The target was a lysozyme inhibitor LprI family protein from Colwellia, possibly a single domain of it, and the binder was a nanobody of 121 residues. All structures and binding effects described here came from computation rather than experiment.

Target sequence: MINKRTISSVLIFTYQLLSAPVYAHDPLDACLEVEQTAKSQSLCLDNLKEVVERELQTWINTHILNLEEKITATWRPAALKLFRRSESDFVAFREHECRWQYFATPPEKSATLTYKRCYILITQNRIDQLSKTL

Starting nanobody: QVQLQESGGGLVQAGGSLRLSCAASGTTFRILVMGWYRQAPGKEREFVAAINRRGRTNYADSVKGRFTISRDNAKNTVYLQMNSLKPEDTAVYYCAVIVLDLTTGDILEYWGQGTQVTVSS

The two are predicted to dock like this:
């Protein structure tokens, strides 16, 4: 029995083609592209807003616990103090940033969708930052 | 405000033992870390031991194996069991805490007034 199977090249090519067209879609863009009405888009964004807020709180809590452990070793709370202030400032920044965009939205567009999109995008970017500084 | 009440200091012969206690009281705070510092006459205040709210500990090298820090979270109390005491352990022992103020979100540090430990040779 000395038959080499030459199927490997075809399978690799087939896997690459099937995998390449299927990406994890940005959930924010998906809400705005898939839902057909402003109402259904708004409900989609409400759910996503809840999801990103929970993920944000998970990353914040992970950082806080890590910084608390470091105080035991060093008796220096400065990093935790500044991290807590940074998160408070982030919440205030996000609100003001998304509210000025809300009030600046032209009457032919949805101010509510503008606010929610802003909120989610800024929160996703903060989550990415926190994941890289752990 | 957080107030700290130390107890358990005194005079003991070398090789003896003492147990220090420090109770934290007040409202609207969460204790993050509790610990002990000491200051001998003419010396700078030095770290002795610390324990966080999850039970993780840290010790100065000079006391490892002889001193044990512990806490009772229900009583907001920290203990320092000091065994195999040496004349070099003679100092004023200070309780200290780092807290989260639940009203303001501030991280604050509080110190006790100190308790004298004297180890005779």
């Amino acid at each position: 029995m000395i038959n080499k199977r030459t199927i490997s090249s075809v399978l690799i090519f087939t896997y690459q083609l099937l995998s390449a067209p299927v990406y994890a879609h940005d959930p924010l863009d998906a809400c705005l592209e898939v839902e057909q009405t402003a109402k259904s888009q708004s409900l989609c964004l409400d759910n996503l807003k809840e999801v990103v807020e929970r993920e944000l709180q998970t990353w914040i809590n992970t950082h806080i616990l890590n910084l608390e452990e470091k105080i035991t070793a060093t008796w220096r709370p400065a990093a935790l103090k500044l991290f807590r202030r940074s998160e408070s400032d982030f919440v205030a920044f996000r609100e003001h940033e998304c509210r000025w965009q809300y009030f600046a939205t032209p009457p032919e567009k949805s101010a509510t969708l503008t606010y929610k999109r802003c909120y989610i995008l800024i929160t996703q970017n903060r989550i990415d930052q926190l994941s890289k500084t752990l | 405000q957080v107030q700290l009440q130390e107890s358990g200091g005194g005079l003991v012969q070398a090789g003896g033992s003492l147990r220090l206690s420090c109770a934290a009281s007040g409202t609207t705070f969460r204790i993050l870390v509790m610990g002990w510092y000491r200051q001998a006459p003419g010396k700078e205040r030095e770290f002795v031991a610390a324990i966080n709210r999850r039970g993780r500990t840290n010790y100065a090298d000079s006391v490892k194996g002889r001193f044990t820090i512990s806490r009772d979270n229900a009583k907001n109390t920290v203990y320092l069991q000091m065994n195999s005491l040496k004349p070099e352990d003679t100092a004023v022992y200070y309780c200290a805490v780092i807290v989260l103020d639940l009203t303001t979100g501030d991280i604050l540090e509080y110190w006790g007034q100190g308790t004298q430990v004297t180890v005779s040779s």

Residues are numbered sequentially along each chain, not by an antibody scheme. The starting design sat against a mostly helical surface of the target that included a loop residue, Trp75. Binder residues Val33, Tyr37, Ala50, Ala96 and Ile98 gathered around this tryptophan, and Glu109 hydrogen-bonded to it.

On one side, CDR2 met the target's acidic residues, with Arg53 forming a salt bridge to Glu68 and Arg54 to Glu69. Binder Asn52 hydrogen-bonded to target Glu69 and Thr72, and Asn58 to the backbone of target Ala73. On the other side, Leu100 and Ile107 of CDR3 covered target Pro77, Leu80, Lys81 and Arg84. Each variant was compared with its parent, the best design up to that point.

## Variant 1: positions 52 and 54

Tyrosine in place of Asn52 and asparagine in place of Arg54, both in CDR2, were expected to hurt binding badly. The variant could not be placed reliably on the target. Both original residues had engaged target Glu69, so a bulky ring at 52 and the loss of charge at 54 may have undone that polar attachment.

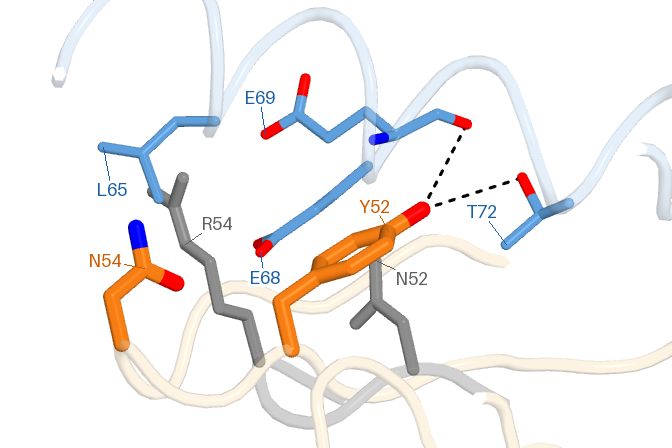
Tyrosine in place of Asn52 and asparagine in place of Arg54, with target Leu65, Glu68, Glu69 and Thr72; close-ups show old side chains in gray, new ones in orange and target residues in blue. Each close-up shows one of several predicted models, with close polar atoms joined by dashes; the text follows the consensus of the predictions, so the two can differ.

## Variant 2: positions 33 and 58

With tyrosine in place of Val33 in CDR1 and histidine in place of Asn58 in CDR2, predicted binding was far weaker, and no dependable pose emerged. Val33 had nestled among target Ile71, Thr72 and Trp75, where a tyrosine may not fit. Histidine could also have disturbed the hydrogen bond to the target's Ala73 backbone.

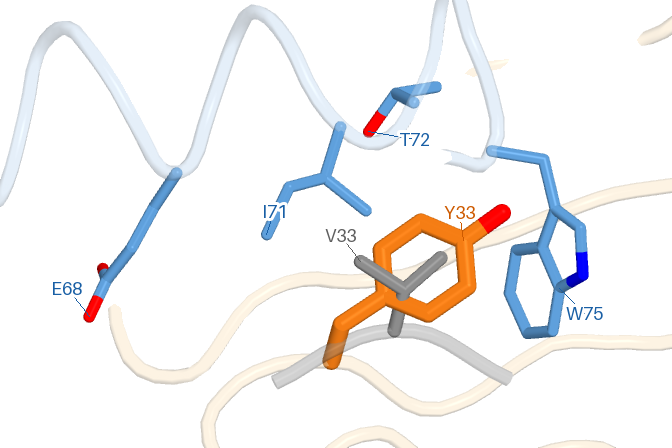
Tyrosine in place of Val33, with target Glu68, Ile71, Thr72 and Trp75.

## Variant 3: positions 32 and 33

Two CDR1 substitutions, isoleucine in place of Leu32 and serine in place of Val33, were expected to reduce affinity. The binding mode was uncertain. Leu32 had only grazed target Glu68 and Leu80, whereas Val33 had lain against Ile71 and Trp75, making the small, polar serine the likelier cause.

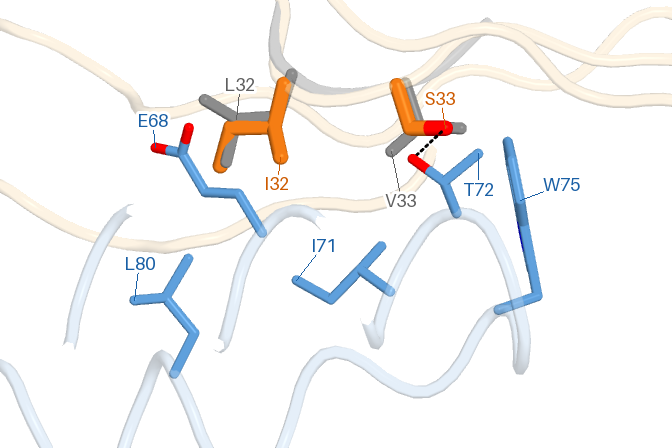
Serine in place of Val33 and isoleucine in place of Leu32, with target Glu68, Ile71, Thr72, Trp75 and Leu80.

## Variant 4: positions 32 and 105

Aspartate in place of Leu32, together with proline in place of Gly105 in CDR3, made predicted binding much weaker. No trustworthy complex was obtained. Aspartate would put a negative charge near target Glu68, and proline could constrain the loop where glycine had skimmed target Arg84.

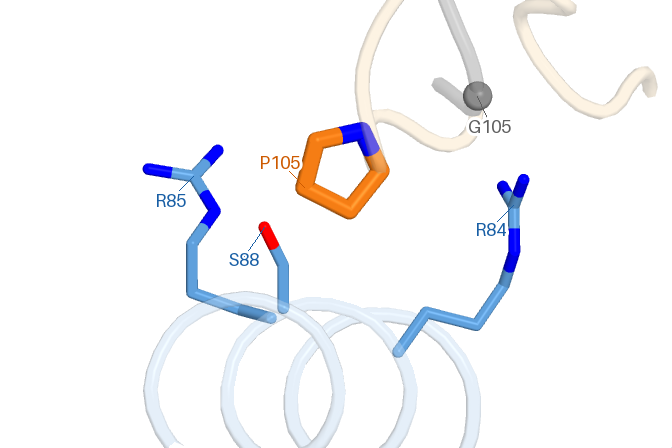
Proline in place of Gly105, with target Arg84, Arg85 and Ser88.

## Variant 5: positions 32 and 96

Isoleucine in place of Leu32 and glycine in place of Ala96 in CDR3 were expected to enhance affinity, and this variant became the parent. Ile32 rested against target Glu68, which leucine had only brushed, and binder Arg30 gained a salt bridge to the same glutamate.

Glycine gave up most of alanine's contact with target Trp75, but framework Trp111 now met that ring. Removing a methyl group may have let the tryptophans settle together, although neither substitution was tested alone.

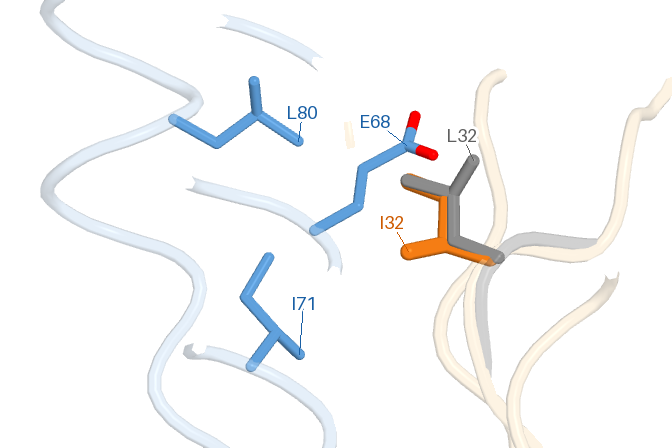
Isoleucine in place of Leu32, with target Glu68, Ile71 and Leu80.

## Variant 6: positions 32 and 54

Leucine in place of Ile32 and lysine in place of Arg54 gave weaker predicted binding. Leucine again made only glancing contacts, and the salt bridge from binder Arg30 to target Glu68 disappeared. Arg54 had lain along target Leu65 while pairing with Glu69, but lysine found no lasting partner. Positive charge alone may not replace arginine's reach and broad hydrogen-bonding head.

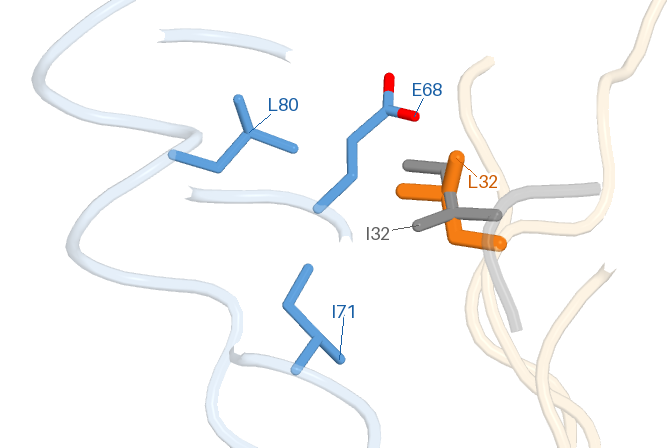
Leucine in place of Ile32, with target Glu68, Ile71 and Leu80.

## Variant 7: positions 56 and 98

Glycine in place of Arg56 in CDR2 and phenylalanine in place of Ile98 in CDR3 were expected to help, and both were carried forward. Phenylalanine kept isoleucine's contacts with target Trp75 and Pro77 and also reached Ile71, plausibly filling this hydrophobic patch better. Binder Ile32 gained contact with target Leu80.

The gain came despite the loss of salt bridges from binder Arg56 to target Glu69 and from binder Arg30 to target Glu68.

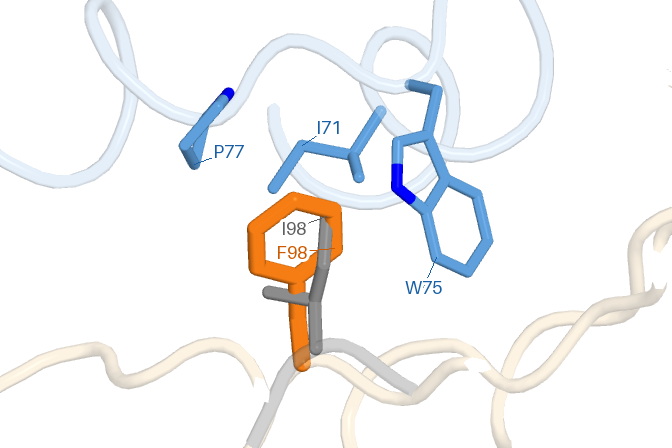
Phenylalanine in place of Ile98, with target Ile71, Trp75 and Pro77.

## Variant 8: positions 51 and 107

With leucine in place of Ile51 in CDR2 and valine in place of Ile107 in CDR3, predicted binding was essentially unchanged, so the parent stayed. Position 51 remained at the fringe of target Thr72. The shorter valine held on to target Leu80 and Lys81 but no longer reached Arg84, a loss that appeared tolerable.

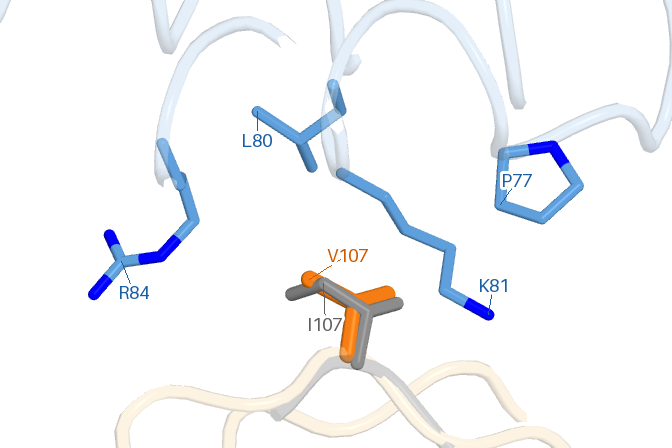
Valine in place of Ile107, with target Pro77, Leu80, Lys81 and Arg84.

## Variant 9: positions 53 and 98

Proline in place of Arg53 in CDR2 and tyrosine in place of Phe98 made predicted binding stronger, and the variant took over as parent. Tyrosine covered the same target residues as phenylalanine, Ile71, Trp75 and Pro77, so the contacts showed no clear role for its hydroxyl.

Proline surrendered the salt bridge to target Glu68, but binder Arg30 and Arg54 both took up that glutamate. This exchange of partners, or a stiffer CDR2, may have contributed.

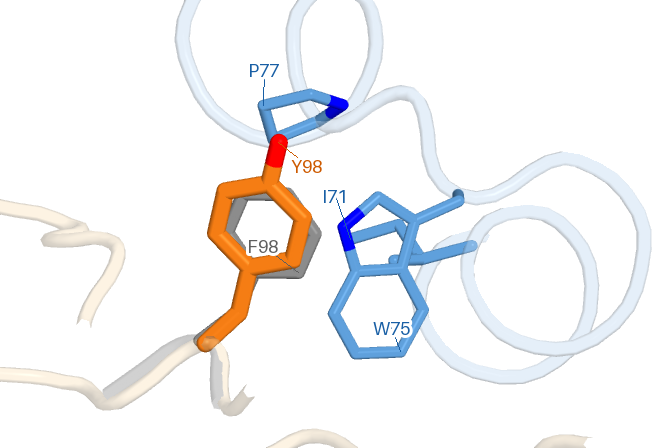
Tyrosine in place of Phe98, with target Ile71, Trp75 and Pro77.

## Variant 10: positions 54 and 107

Lysine in place of Arg54 and valine in place of Ile107 were expected to hurt. Lysine lost the salt bridges to target Glu68 and Glu69 and only brushed Leu65. Valine again fell short of target Arg84, although the backbone of binder Gly105 gained a hydrogen bond to it. Since valine had been tolerated in variant 8, lysine was the more probable cause.

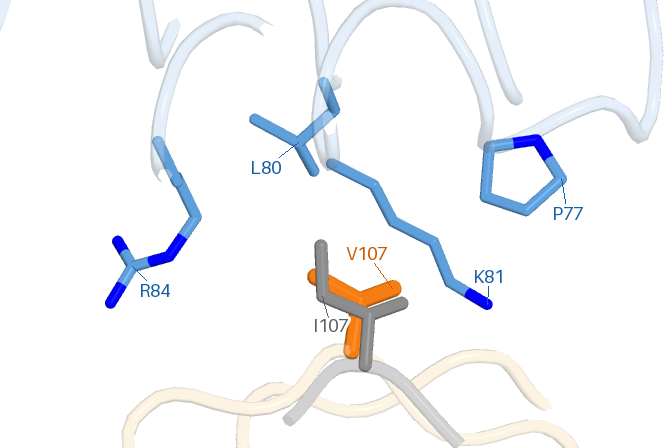
Valine in place of Ile107, with target Pro77, Leu80, Lys81 and Arg84.

## Variant 11: positions 50 and 107

Valine in place of Ala50 in CDR2 and leucine in place of Ile107 were expected to reduce affinity sharply. Valine touched target Thr72 as well as Trp75, while binder Asn58 lost its close fit against target Ala73. Leucine gave up target Arg84, as valine had at 107 without evident cost. Crowding at 50 was therefore plausible, though the contacts did not explain so large a drop.

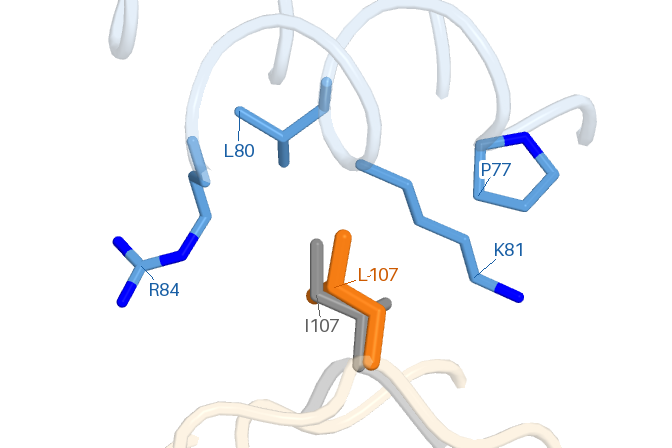
Leucine in place of Ile107, with target Pro77, Leu80, Lys81 and Arg84.

## Variant 12: positions 32 and 35

With aspartate in place of Ile32 and serine in place of Gly35, both in CDR1, predicted binding was far weaker. The pose could not be established. Aspartate would probably repel target Glu68, against which isoleucine had rested, and serine added a side chain where glycine had just met target Trp75.

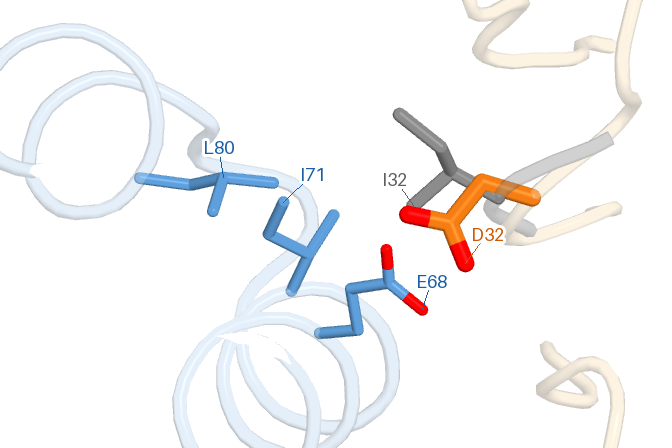
Aspartate in place of Ile32, laid onto the parent's pose, with target Glu68, Ile71 and Leu80.

## Variant 13: positions 35 and 58

Leucine in place of Gly35 and tyrosine in place of Asn58 were expected to hurt severely, and the variant had no reliable placement. Leucine may have taken up space needed by target Trp75. Tyrosine, like histidine earlier, put a ring where a compact amide had hydrogen-bonded to the target's Ala73 backbone.

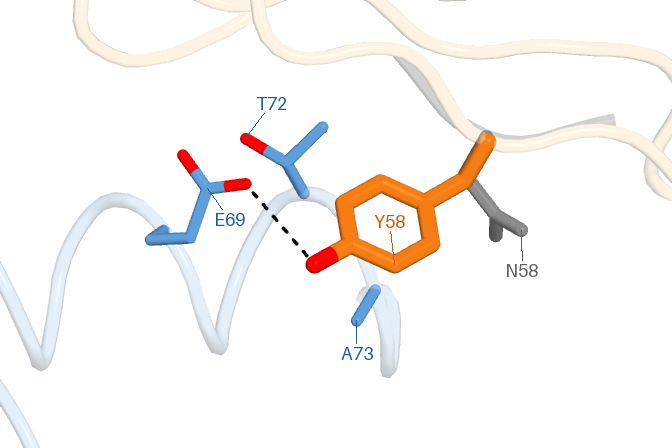
Tyrosine in place of Asn58, with target Glu69, Thr72 and Ala73.

## Variant 14: positions 56 and 96

Serine in place of Gly56 and tyrosine in place of Gly96 left predicted binding much weaker. Both made new contacts: serine hydrogen-bonded to target Glu69, and tyrosine lay against target Trp75. However, the tryptophan lost its hydrogen bond to binder Glu109 and its contact with binder Trp111, suggesting that the added ring displaced better partners.

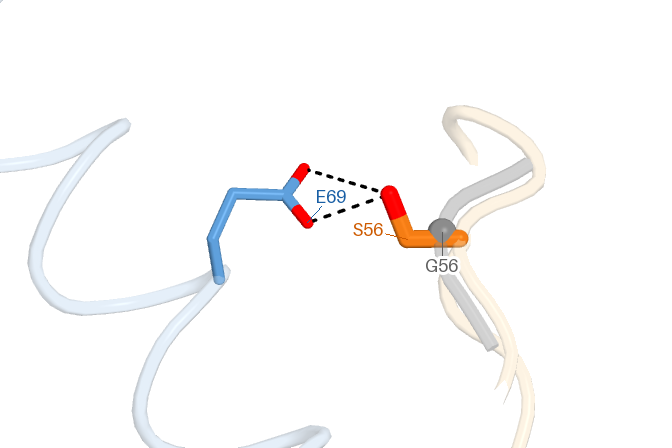
Serine in place of Gly56, with target Glu69.

## Variant 15: positions 32 and 96

Phenylalanine in place of Ile32 and arginine in place of Gly96 were expected to reduce affinity greatly. No convincing pose was found. Arginine would bring bulk and charge into the close quarters around target Trp75, and phenylalanine may have been too large beside target Glu68.

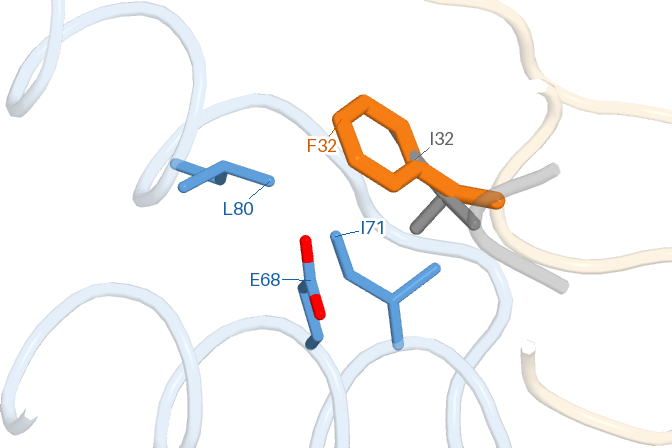
Phenylalanine in place of Ile32, with target Glu68, Ile71 and Leu80.

## Variant 16: positions 35 and 54

Valine in place of Gly35 and tyrosine in place of Arg54 produced far weaker predicted binding. Tyrosine kept contact with target Leu65 but could not form salt bridges to Glu68 and Glu69. Valine pressed against target Trp75, which lost its contact with binder Ala50 and its hydrogen bond to binder Glu109. Either disruption could account for the decline.

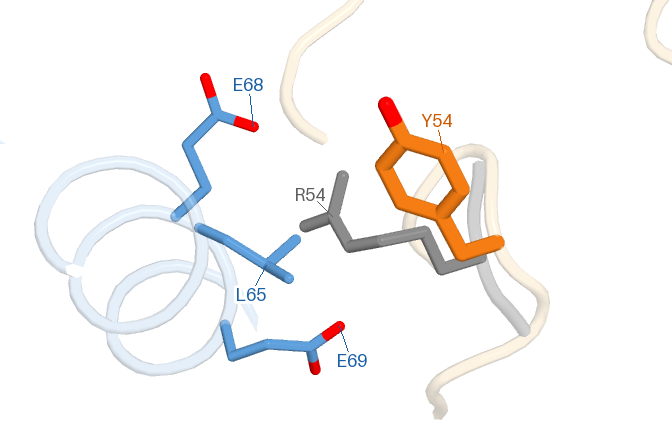
Tyrosine in place of Arg54, with target Leu65, Glu68 and Glu69.

## Variant 17: positions 57 and 105

Isoleucine in place of Thr57 in CDR2 and leucine in place of Gly105 were expected to make little difference, and neither was kept. Both positions stayed peripheral, near target Thr72 and Arg84 respectively, so the added hydrophobic surface found little to cover. Target Arg84 lost contact with binder Ile107 and lay near the like-charged binder Arg30, without apparent net cost.

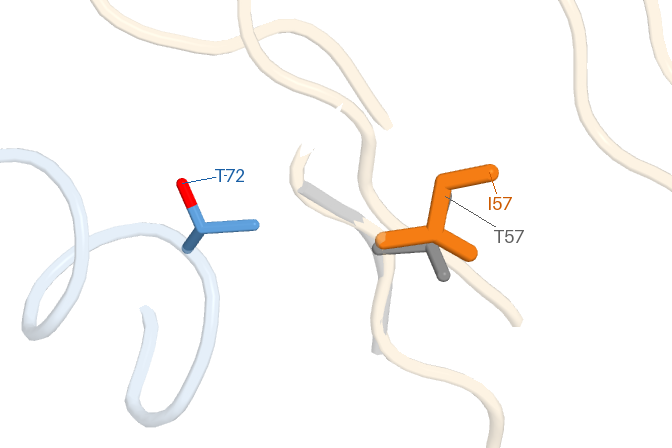
Isoleucine in place of Thr57, with target Thr72.

## Variant 18: positions 33 and 54

With alanine in place of Val33 and lysine in place of Arg54, predicted binding was much weaker. Alanine only skimmed target Thr72 and Trp75, which valine had fitted against, and lysine again formed no salt bridge. Binder Asn52 also lost its hydrogen bond to target Glu69. The drop exceeded those of the earlier lysine variants, suggesting that trimming Val33 added a cost.

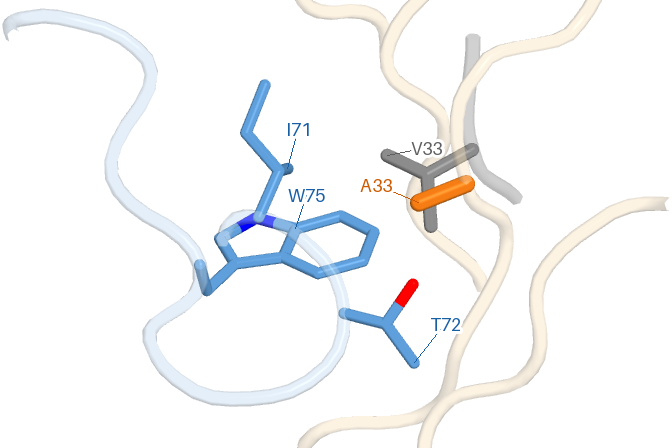
Alanine in place of Val33, with target Ile71, Thr72 and Trp75.

## The final design

Variant 9 was the best overall, carrying isoleucine in place of Leu32, proline in place of Arg53, glycine in place of Arg56, glycine in place of Ala96 and tyrosine in place of Ile98. Its predicted binding was far stronger than that of the starting design, although the modelled interface was only moderately certain.

Final nanobody: QVQLQESGGGLVQAGGSLRLSCAASGTTFRIIVMGWYRQAPGKEREFVAAINPRGGTNYADSVKGRFTISRDNAKNTVYLQMNSLKPEDTAVYYCGVYVLDLTTGDILEYWGQGTQVTVSS

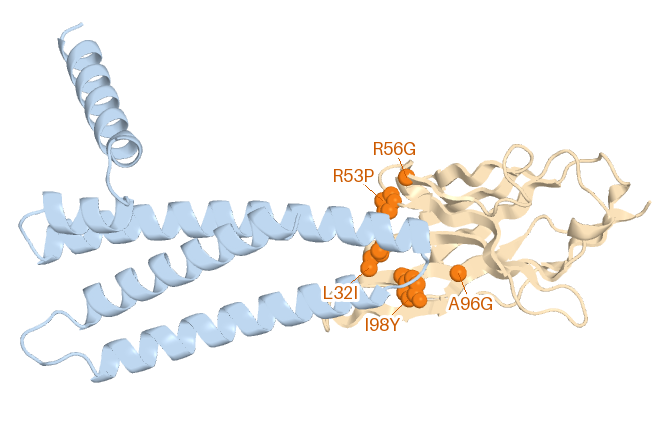
The whole final complex, with the target in pale blue, the binder in pale orange and side chains that differ from the start as orange spheres.

## What the target wants

Because substitutions came in pairs, preferences at single positions remain inferences. Above all, the predictions favored a fitted pocket for target Trp75, lined by binder Val33, Tyr37, Ala50 and Trp111, with a hydrogen bond from Glu109. An aromatic residue at binder position 98 spanned target Ile71, Trp75 and Pro77, while glycines at 35 and 96 appeared to leave the necessary room.

At target Glu68 and Glu69, the predictions favored binder Arg54, supported by Arg30, Asn52 and Ile32, whereas the arginines at 53 and 56 could be given up. Binder Asn58 suited the target's Ala73 backbone. Binder Leu100 and Ile107 supplied aliphatic cover across target Leu80, Lys81 and Arg84, with valine tolerated at 107.

The predictions argued against replacing binder Arg54, even with lysine, against shrinking or enlarging Val33, and against aspartate at 32 or rings at 52 and 58. They also disfavored added bulk at 35, 50 and 96, even where it made a new contact with the target.